# Designing a minibinder against a DUF3293 protein

The target was the DUF3293 domain-containing protein from Xanthomonadales bacterium.

Target sequence: MNAIVRPVASREVELRRAFLGSRYQLQLAGEWLDLSLEESNRALLPWLSGDACWAVIGAVNPGARRYPERLNDRRHAALRARCRREGLVVWPARGMAADGSWVEAAWWLSCPDLRGIDHLACRFGQRAVIWGRGGGPAQLRGYPAFTAELDAK

Starting binder: MTDDELLEKYYDIFEEKLDEIEENGGFPTREQVANAISYVLKSAPDRMVEQIAELLADSFRQVV

Backbone model:
Amino acid sequence: MNAIVRPVASREVELRRAFLGSRYQLQLAGEWLDLSLEESNRALLPWLSGDACWAVIGAVNPGARRYPERLNDRRHAALRARCRREGLVVWPARGMAADGSWVEAAWWLSCPDLRGIDHLACRFGQRAVIWGRGGGPAQLRGYPAFTAELDAK
Amino acid sequence: MTDDELLEKYYDIFEEKLDEIEENGGFPTREQVANAISYVLKSAPDRMVEQIAELLADSFRQVV
Repeated sequence: MNAIVRPVASREVELRRAFLGSRYQLQLAGEWLDLSLEESNRALLPWLSGDACWAVIGAVNPGARRYPERLNDRRHAALRARCRREGLVVWPARGMAADGSWVEAAWWLSCPDLRGIDHLACRFGQRAVIWGRGGGPAQLRGYPAFTAELDAK
Repeated sequence: MTDDELLEKYYDIFEEKLDEIEENGGFPTREQVANAISYVLKSAPDRMVEQIAELLADSFRQVV
């Protein structure tokens, strides 16, 4: 039973590896550009004000559970619409499995600061996002699951 | 209605409650979100309550 104590830290490392082992892409001028987790992303600079933050945020299959396609489409459109109402730069993006087994639609967007990214990510149920500042490398930022005591009938 | 259609219906009600909260006071607090979920669940068909609750809790994350 002693080996069980290690799994909490190991699971966090495994989750991080799975997330960072995926590819994340932004569509620019009809072409998919890979966002680098290890190198700078200087191609982003024309689309950013100063040291603005940016992120790849999705709304599809919240909590990493499968949901109906129509629900996912509504959420995908709602995230873009929210960004546009707030005057944020927003472009098509996607996350992809390292082995190519799936592709998931998302949005690349910018905010003046990380708080704006946190609010969007949390509002749309993201377990984690890839984000960066200026032309820097992408980083992982995670969000705790929503928990609360609920009054159900 | 199908189970998927019920999920969509109650998700829409939840989104309306969140929009109301944000229009009146900015980003929803944990307590406001929990109250919105509870509000939605009180009107949901008993057979769907667990699935709807799971969707709504998945649809929102805690700010760190």

Every structure and every effect on binding described here was computed, not measured.

## The binder's tail and flanking helices

Step 1 put Leu7Tyr/Arg61Met into the starting binder, the initial reference, and predicted affinity decreased. In the binder's C-terminal tail, Arg61 had lain along the target's Gly125 to Arg127 and Tyr143 to Ala145, hydrogen-bonding to the Tyr143 backbone. Methionine removed a like-charge encounter with target Arg127, but gave up that bond and part of the packing. Tyr7, in helix 1, added contact with target Tyr67, apparently too little to compensate. The reference stayed.

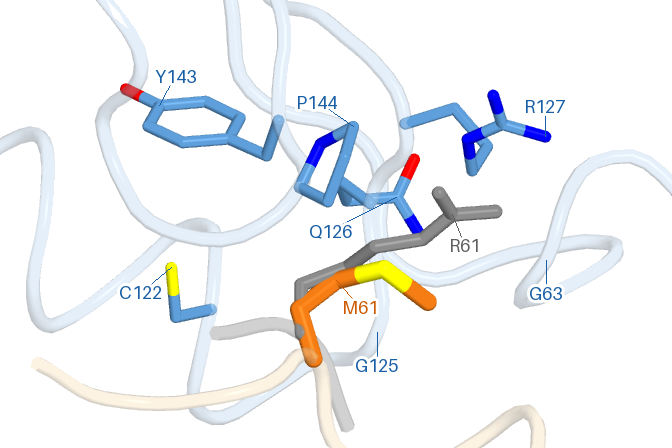
Arg61Met near target Cys122, Arg127 and Tyr143, with the old side chain gray, the new one orange and target residues blue. Here and below, any dashes link polar atoms that lie close in one sampled model; the text counts only contacts that most of the models share.

Step 2, Leu55Ala/Arg61Leu, brought a large predicted loss. Binder Leu55, in helix 3, had rested against the target's Tyr67 and Leu71, and the shorter alanine kept only Tyr67 of that pair. Leu61 merely grazed target Gly125, without the old backbone hydrogen bond to target Cys122, and the whole binder shifted. Loosening both sites probably left it poorly anchored.

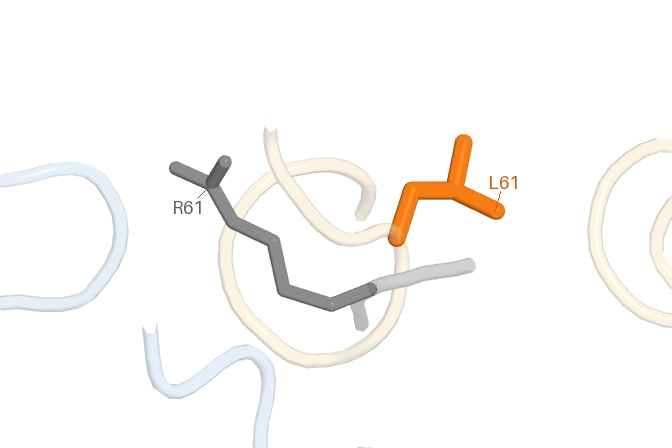
Arg61Leu, with the old binder laid onto the new pose and no target residue close enough to draw.

Leu18Phe/Pro45Ile, in step 3, was expected to hurt badly. Binder Leu18 had leaned on target Arg123 from helix 1, while Pro45 sat in a loop without lasting target contact. The variant could not be placed reliably, so any explanation is tentative: the ring may have crowded the arginine, or losing proline may have disturbed the loop.

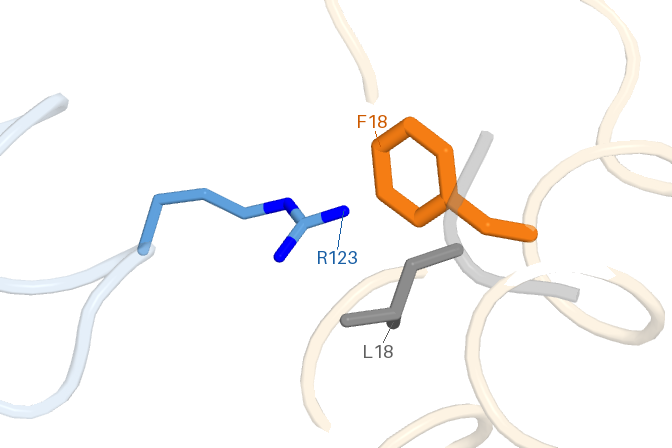
Leu18Phe beside target Arg123, with the variant laid onto the earlier pose.

With Glu54Gln/Arg61Asn in step 4, predicted affinity was essentially unchanged, and the reference was kept. Gln54, in helix 3, still touched target Arg65 but could not form the old salt bridge. Asn61 covered less surface than arginine, yet kept the backbone bond to target Cys122 and hydrogen-bonded to the backbones of target Gln126 and Phe146. This suggested that a short polar side chain could substitute for a long one here.

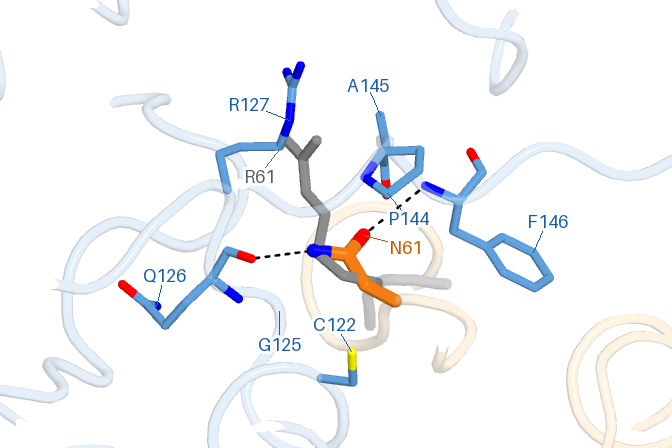
Arg61Asn among target Cys122, Gly125, Gln126 and Phe146.

## The target's arginine-rich face

Step 5, Glu22Ile/Ser59Asn, gave a much poorer predicted binder, with no trustworthy placement. Glu22, in helix 1, had formed salt bridges with target Arg82 and Arg123, which isoleucine cannot do. Ser59, at the end of helix 3, had bonded backbone to backbone with target Gly125, an approach that may leave little room for a larger side chain.

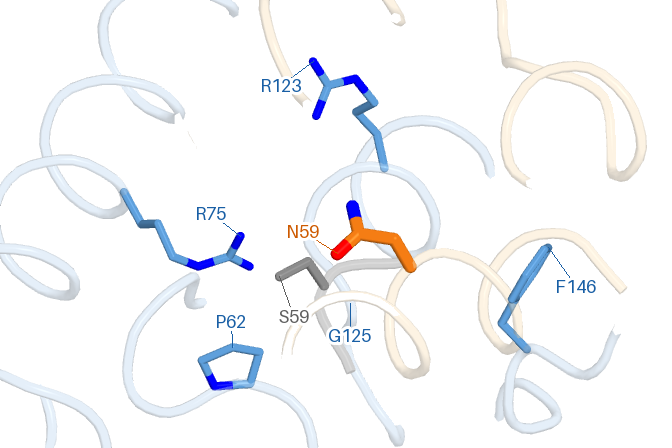
Ser59Asn near target Pro62, Arg75 and Gly125, with the variant laid onto the earlier pose.

In step 6, Phe27Tyr/Arg61Glu made the modelled interaction much weaker. Tyr27, in the loop after helix 1, kept its contact with target His119 and added a hydrogen bond to the target's Arg123 backbone. Glu61 might have seemed a natural partner for target Arg127, but no salt bridge appeared, and its packing shrank to target Cys122 and Pro144. A charge without a partner may have been costly in this spot.

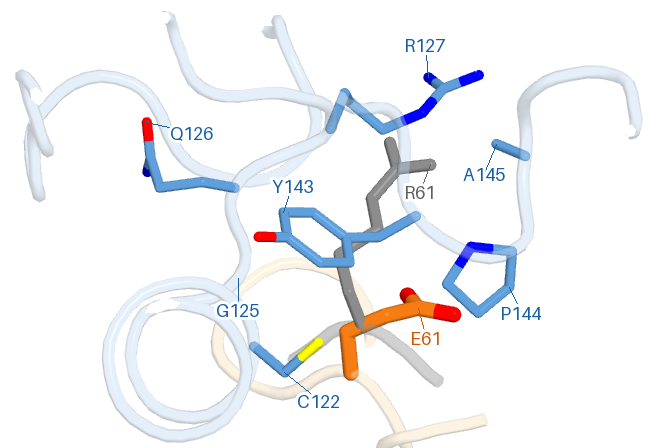
Arg61Glu near target Cys122, Arg127 and Pro144.

Step 7 tried Glu8Asp/Ala44Leu, a large predicted loss. Binder Glu8 had paired with target Arg70 and Arg74, whereas Ala44 was a loop residue with no consistent target contact. Aspartate keeps the charge but has less reach and favors helices less. With no dependable model of the complex, that effect could not be separated from a disturbed loop.

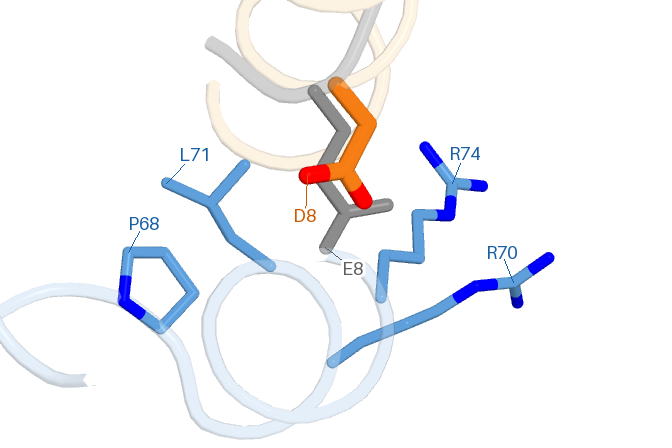
Glu8Asp near target Arg70 and Arg74, with the variant laid onto the earlier pose.

Predicted affinity decreased sharply in step 8, with Tyr11Trp/Glu22Asp/Leu41Tyr. Trp11, in helix 1, lay against target Leu71 and Arg75 as tyrosine had, but without the hydrogen bond to Arg75. Asp22 held target Arg82 and let go of Arg123. Tyr41, in helix 2, replaced a glancing contact with a hydrogen bond to the target's Asp151 backbone. These modest changes did not explain so large a drop.

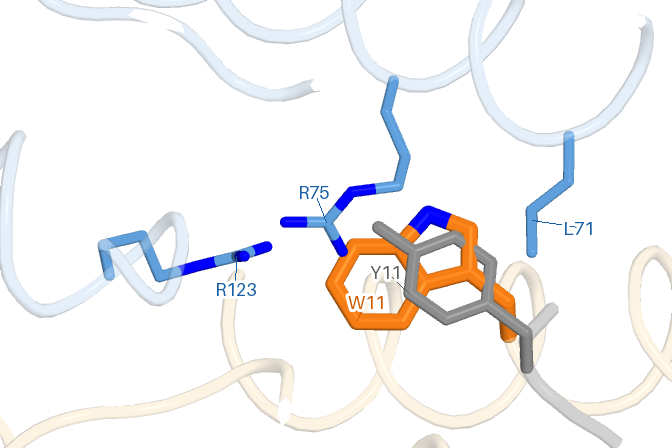
Tyr11Trp beside target Leu71 and Arg75.

## Helix 2 and the flanks of the interface

Step 9, Ala34Met/Lys42Arg/Ser43Asp, left the modelled interaction about as strong as before, so the reference stood. All these swaps lay in helix 2. Met34 only brushed the target's Phe146 and Leu150, as alanine had, while binder positions 42 and 43 lost their contact with target Lys153. That end of the helix seemed to contribute little.

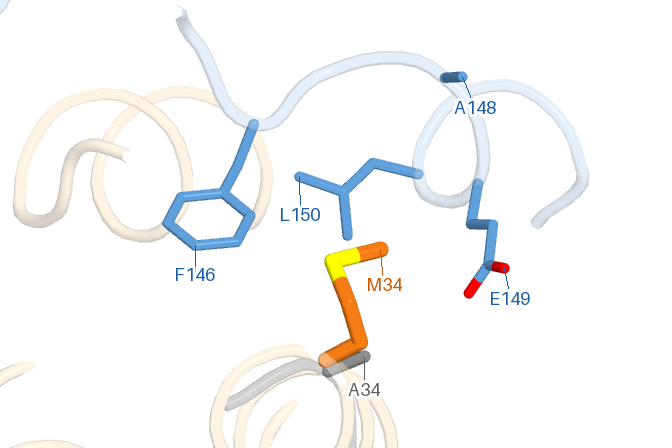
Ala34Met near target Phe146, Glu149 and Leu150.

Glu8Gln/Glu22Trp/Gln62Leu, in step 10, was a far poorer predicted binder. It sat on the target in a different way. Gln8 touched target Leu71 and Arg74 without salt bridges, and Trp22 moved to the region of target His119 and Cys122. In the tail, Leu62 lost glutamine's contacts with target Pro144 and Phe146. Removing acids that faced arginines while also altering the tail may have undone the original arrangement.

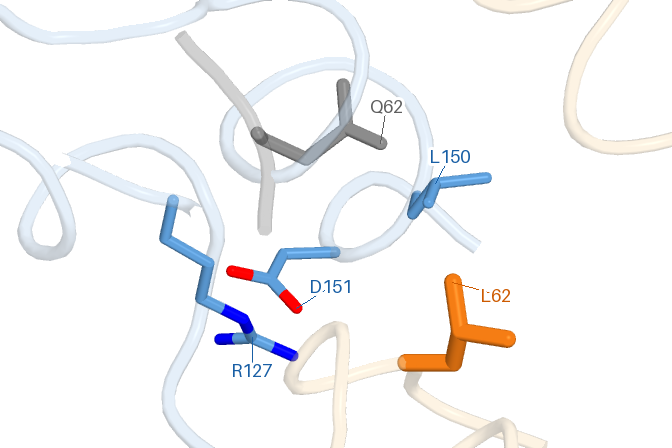
Gln62Leu near target Arg127, Leu150 and Asp151, with the old binder laid onto the new pose.

Step 11, Lys42Glu/Val49Ile/Leu55Asp, was expected to hurt greatly, and no convincing complex emerged. Binder Lys42 had bonded to target Lys153 through its backbone, and Val49, in helix 3, had no regular target contact. The likeliest problem was binder Asp55, which put a charge where leucine had met the largely nonpolar Tyr67 and Leu71 of the target.

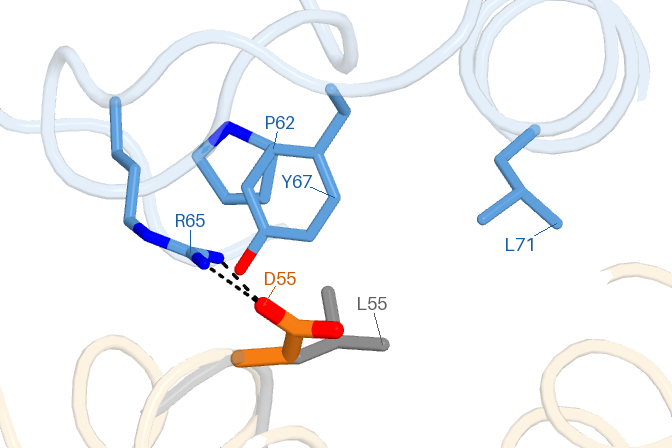
Leu55Asp near target Tyr67 and Leu71.

For Asp4Glu/Tyr11Lys, step 12, predicted affinity decreased steeply and the binder's position became uncertain. Binder Asp4 had touched only target Pro68, and glutamate was a mild change. Binder Lys11, however, replaced a ring that had covered target Leu71 and Arg75 with a positive charge, which the arginine probably repelled.

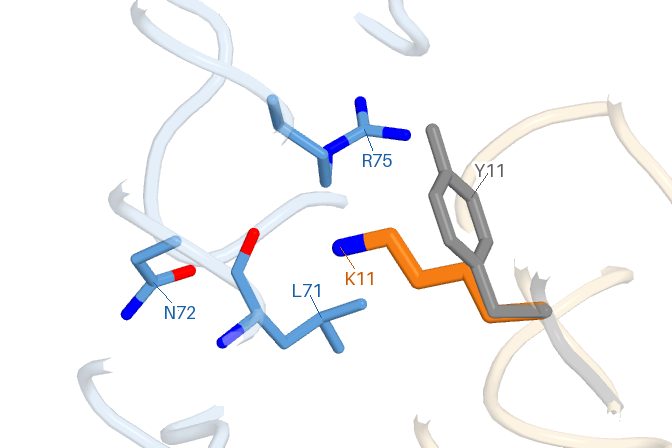
Tyr11Lys near target Leu71 and Arg75, with the variant laid onto the earlier pose.

## Around the target's Gly125 and Leu71

Step 13, Phe27Met/Lys42Phe/Ser59Asp, produced a large predicted loss and no reliable binding geometry. Met27 removed the binder's ring from target His119, and Phe42 put a hydrophobic group at the edge near target Lys153. Asp59, like asparagine earlier, may have been too big for the close approach to target Gly125.

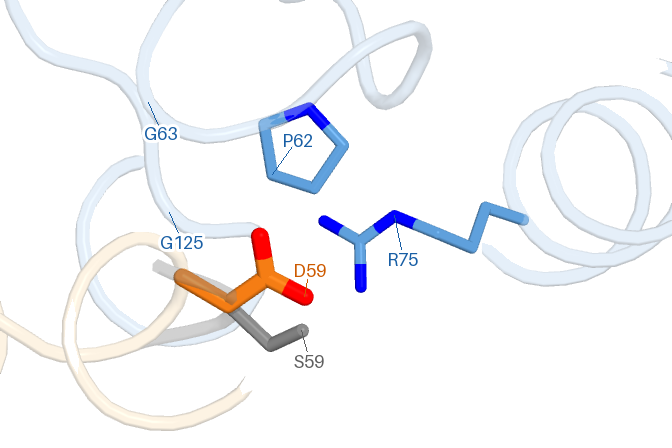
Ser59Asp near target Pro62, Arg75 and Gly125, with the variant laid onto the earlier pose.

Step 14, Ala57Ile/Arg61Ser/Val64Pro, produced a predicted gain and became the reference. Ala57, in helix 3, had hardly reached target Phe146, whereas isoleucine settled against both Phe146 and Leu150. Ser61 kept the backbone bond to target Cys122, hydrogen-bonded to the target's Gly125 and Gln126 backbones, and ended the like-charge encounter with Arg127. The binder's last residue moved from target Pro144 to Tyr143. Fuller nonpolar packing and a compact polar residue both plausibly helped, though neither was tested alone.

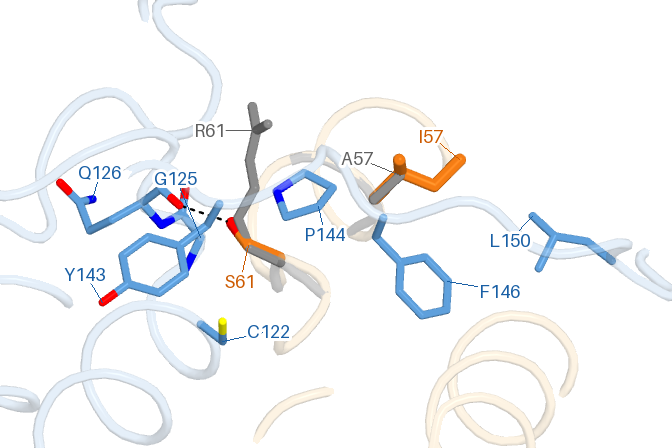
Arg61Ser and Ala57Ile near target Cys122, Gly125, Gln126, Phe146 and Leu150.

Asp4Val/Glu8Tyr, in step 15, made no clear difference to predicted affinity and was not carried forward. Binder Val4 lost contact with target Pro68. Tyr8 gave up the salt bridge to target Arg70, but lay against Arg70 and Leu71 and hydrogen-bonded to the Leu71 backbone. The new contacts apparently offset the old, so an acid was not essential here.

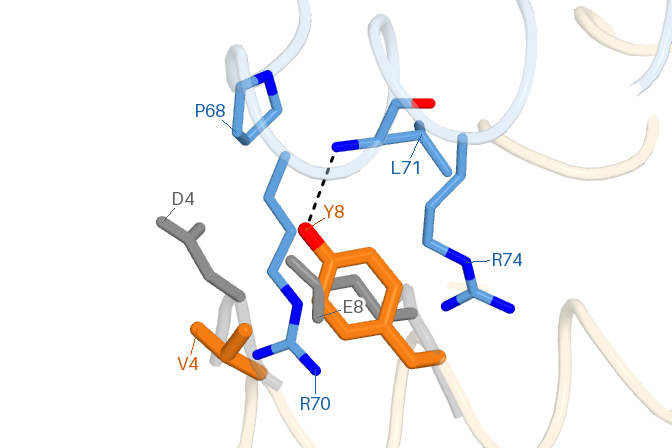
Glu8Tyr and Asp4Val near target Pro68, Arg70 and Leu71.

In step 16, Tyr11Trp/Phe60Trp made the modelled interaction stronger, and this variant became the reference. Trp11 lost tyrosine's hydrogen bond to target Arg75 but spread beyond Leu71 and Arg75 to Arg74 and Ala78. Trp60, in the tail, added target Cys122 to the existing contacts with Arg123 and Phe146. Broad rings can cover both nonpolar residues and arginine side chains, which may explain the gain. Tyr11Trp had also been in step 8, so either its partners there caused that loss or its effect depended on context.

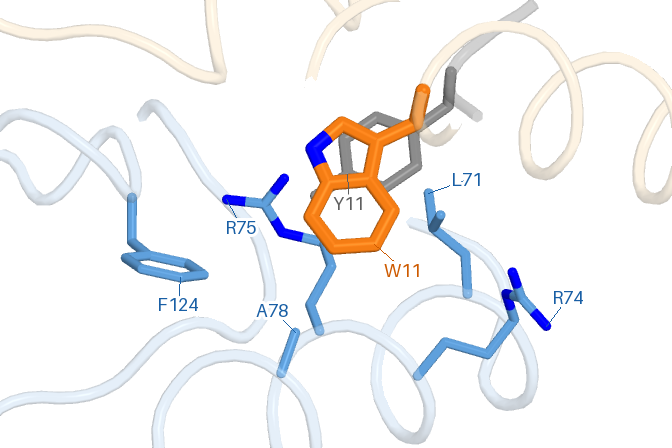
Tyr11Trp among target Leu71, Arg74, Arg75 and Ala78.

## Around the target's Arg123

Step 17, Glu15Asp/Leu18Met/Asp19Glu, was neutral for predicted binding, leaving the reference in place. Along helix 1, Asp15 preserved the salt bridge and backbone hydrogen bond to target Arg123, while Met18 only skimmed the arginine that leucine had pressed against. Glu19 switched its salt bridge from target Arg123 to Arg85. The cluster of arginines seemed to offer these acids alternative partners.

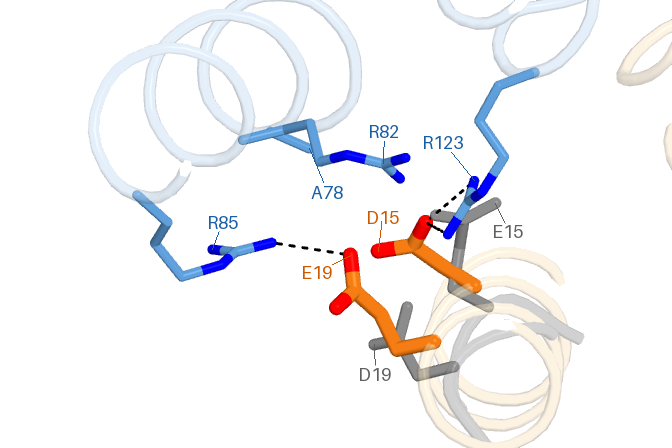
Glu15Asp and Asp19Glu near target Arg82, Arg85 and Arg123.

After Glu15Asp/Val33Ala in step 18, predicted affinity held roughly steady, and the reference was retained. Binder Asp15 again kept its bonds to target Arg123. Ala33, in helix 2, no longer reached target Phe146, suggesting that valine's contact was dispensable while other binder residues surrounded that ring.

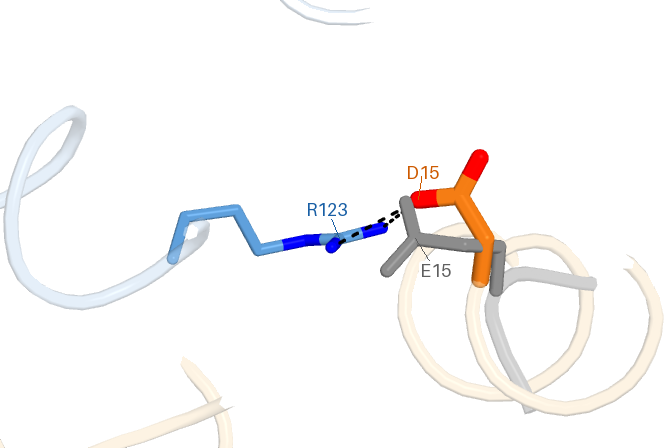
Glu15Asp beside target Arg123.

Step 19, Glu8Trp/Phe27Ser/Ser59Tyr, gave a much weaker modelled interaction, without a credible placement on the target. Trp8 removed the binder's salt bridge to target Arg70, although tyrosine had been tolerated there. Ser27 took away the ring facing target His119. Tyr59 replaced a serine that had hydrogen-bonded to target Arg75 and sat close to Gly125, so crowding was again a plausible cause.

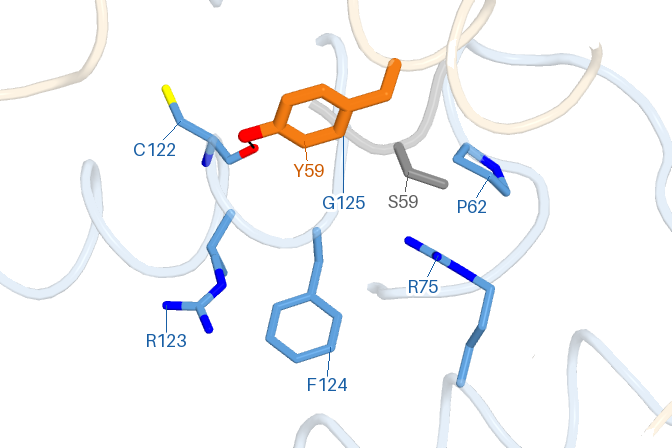
Ser59Tyr near target Arg75, Phe124 and Gly125, with the variant laid onto the earlier pose.

## What the target wants from a binder

The best predicted binder was the step 16 design, carrying Tyr11Trp/Ala57Ile/Phe60Trp/Arg61Ser/Val64Pro, and its interface was modelled with confidence.

Final binder: MTDDELLEKYWDIFEEKLDEIEENGGFPTREQVANAISYVLKSAPDRMVEQIAELLIDSWSQVP

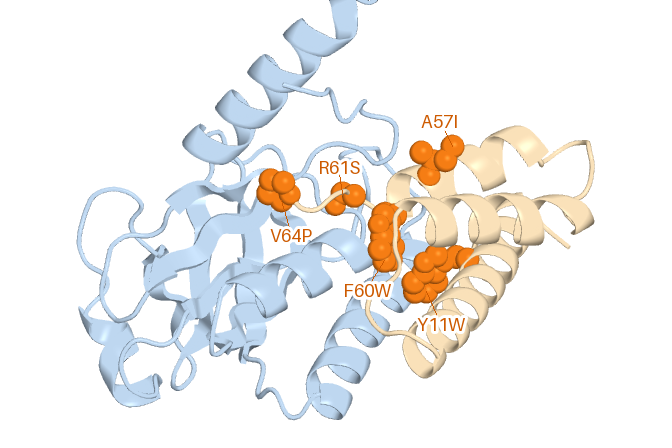
The final complex, with the target pale blue, the binder pale orange and side chains that differ from the start shown as orange spheres.

Because swaps always came in groups, each preference is an inference. The predictions favored broad aromatic rings at binder position 11, over target Leu71 and Arg75, and at position 60, against target Cys122, Arg123 and Phe146. They also favored substantial nonpolar side chains at binder position 55, facing target Tyr67 and Leu71, and at position 57, facing target Phe146.

Where the binder met the target's backbone, the predictions favored small polar residues. Serine at binder position 61 was part of a gain and asparagine was tolerated, while methionine, leucine and glutamate accompanied losses. Every replacement of binder Ser59 was larger and came in a variant that could not be placed.

The target's arginines were matched by binder acids at positions 8, 12, 15, 19 and 22, and by Glu54 and Asp58 near target Arg65. Some could vary, including positions 8, 15, 19 and 54, but every variant altering binder Glu22 or Phe27 was a large predicted loss. The predictions therefore favored keeping that glutamate and that ring, and avoiding a positive charge at binder position 11, a short or charged residue at 55, and extra bulk at 59.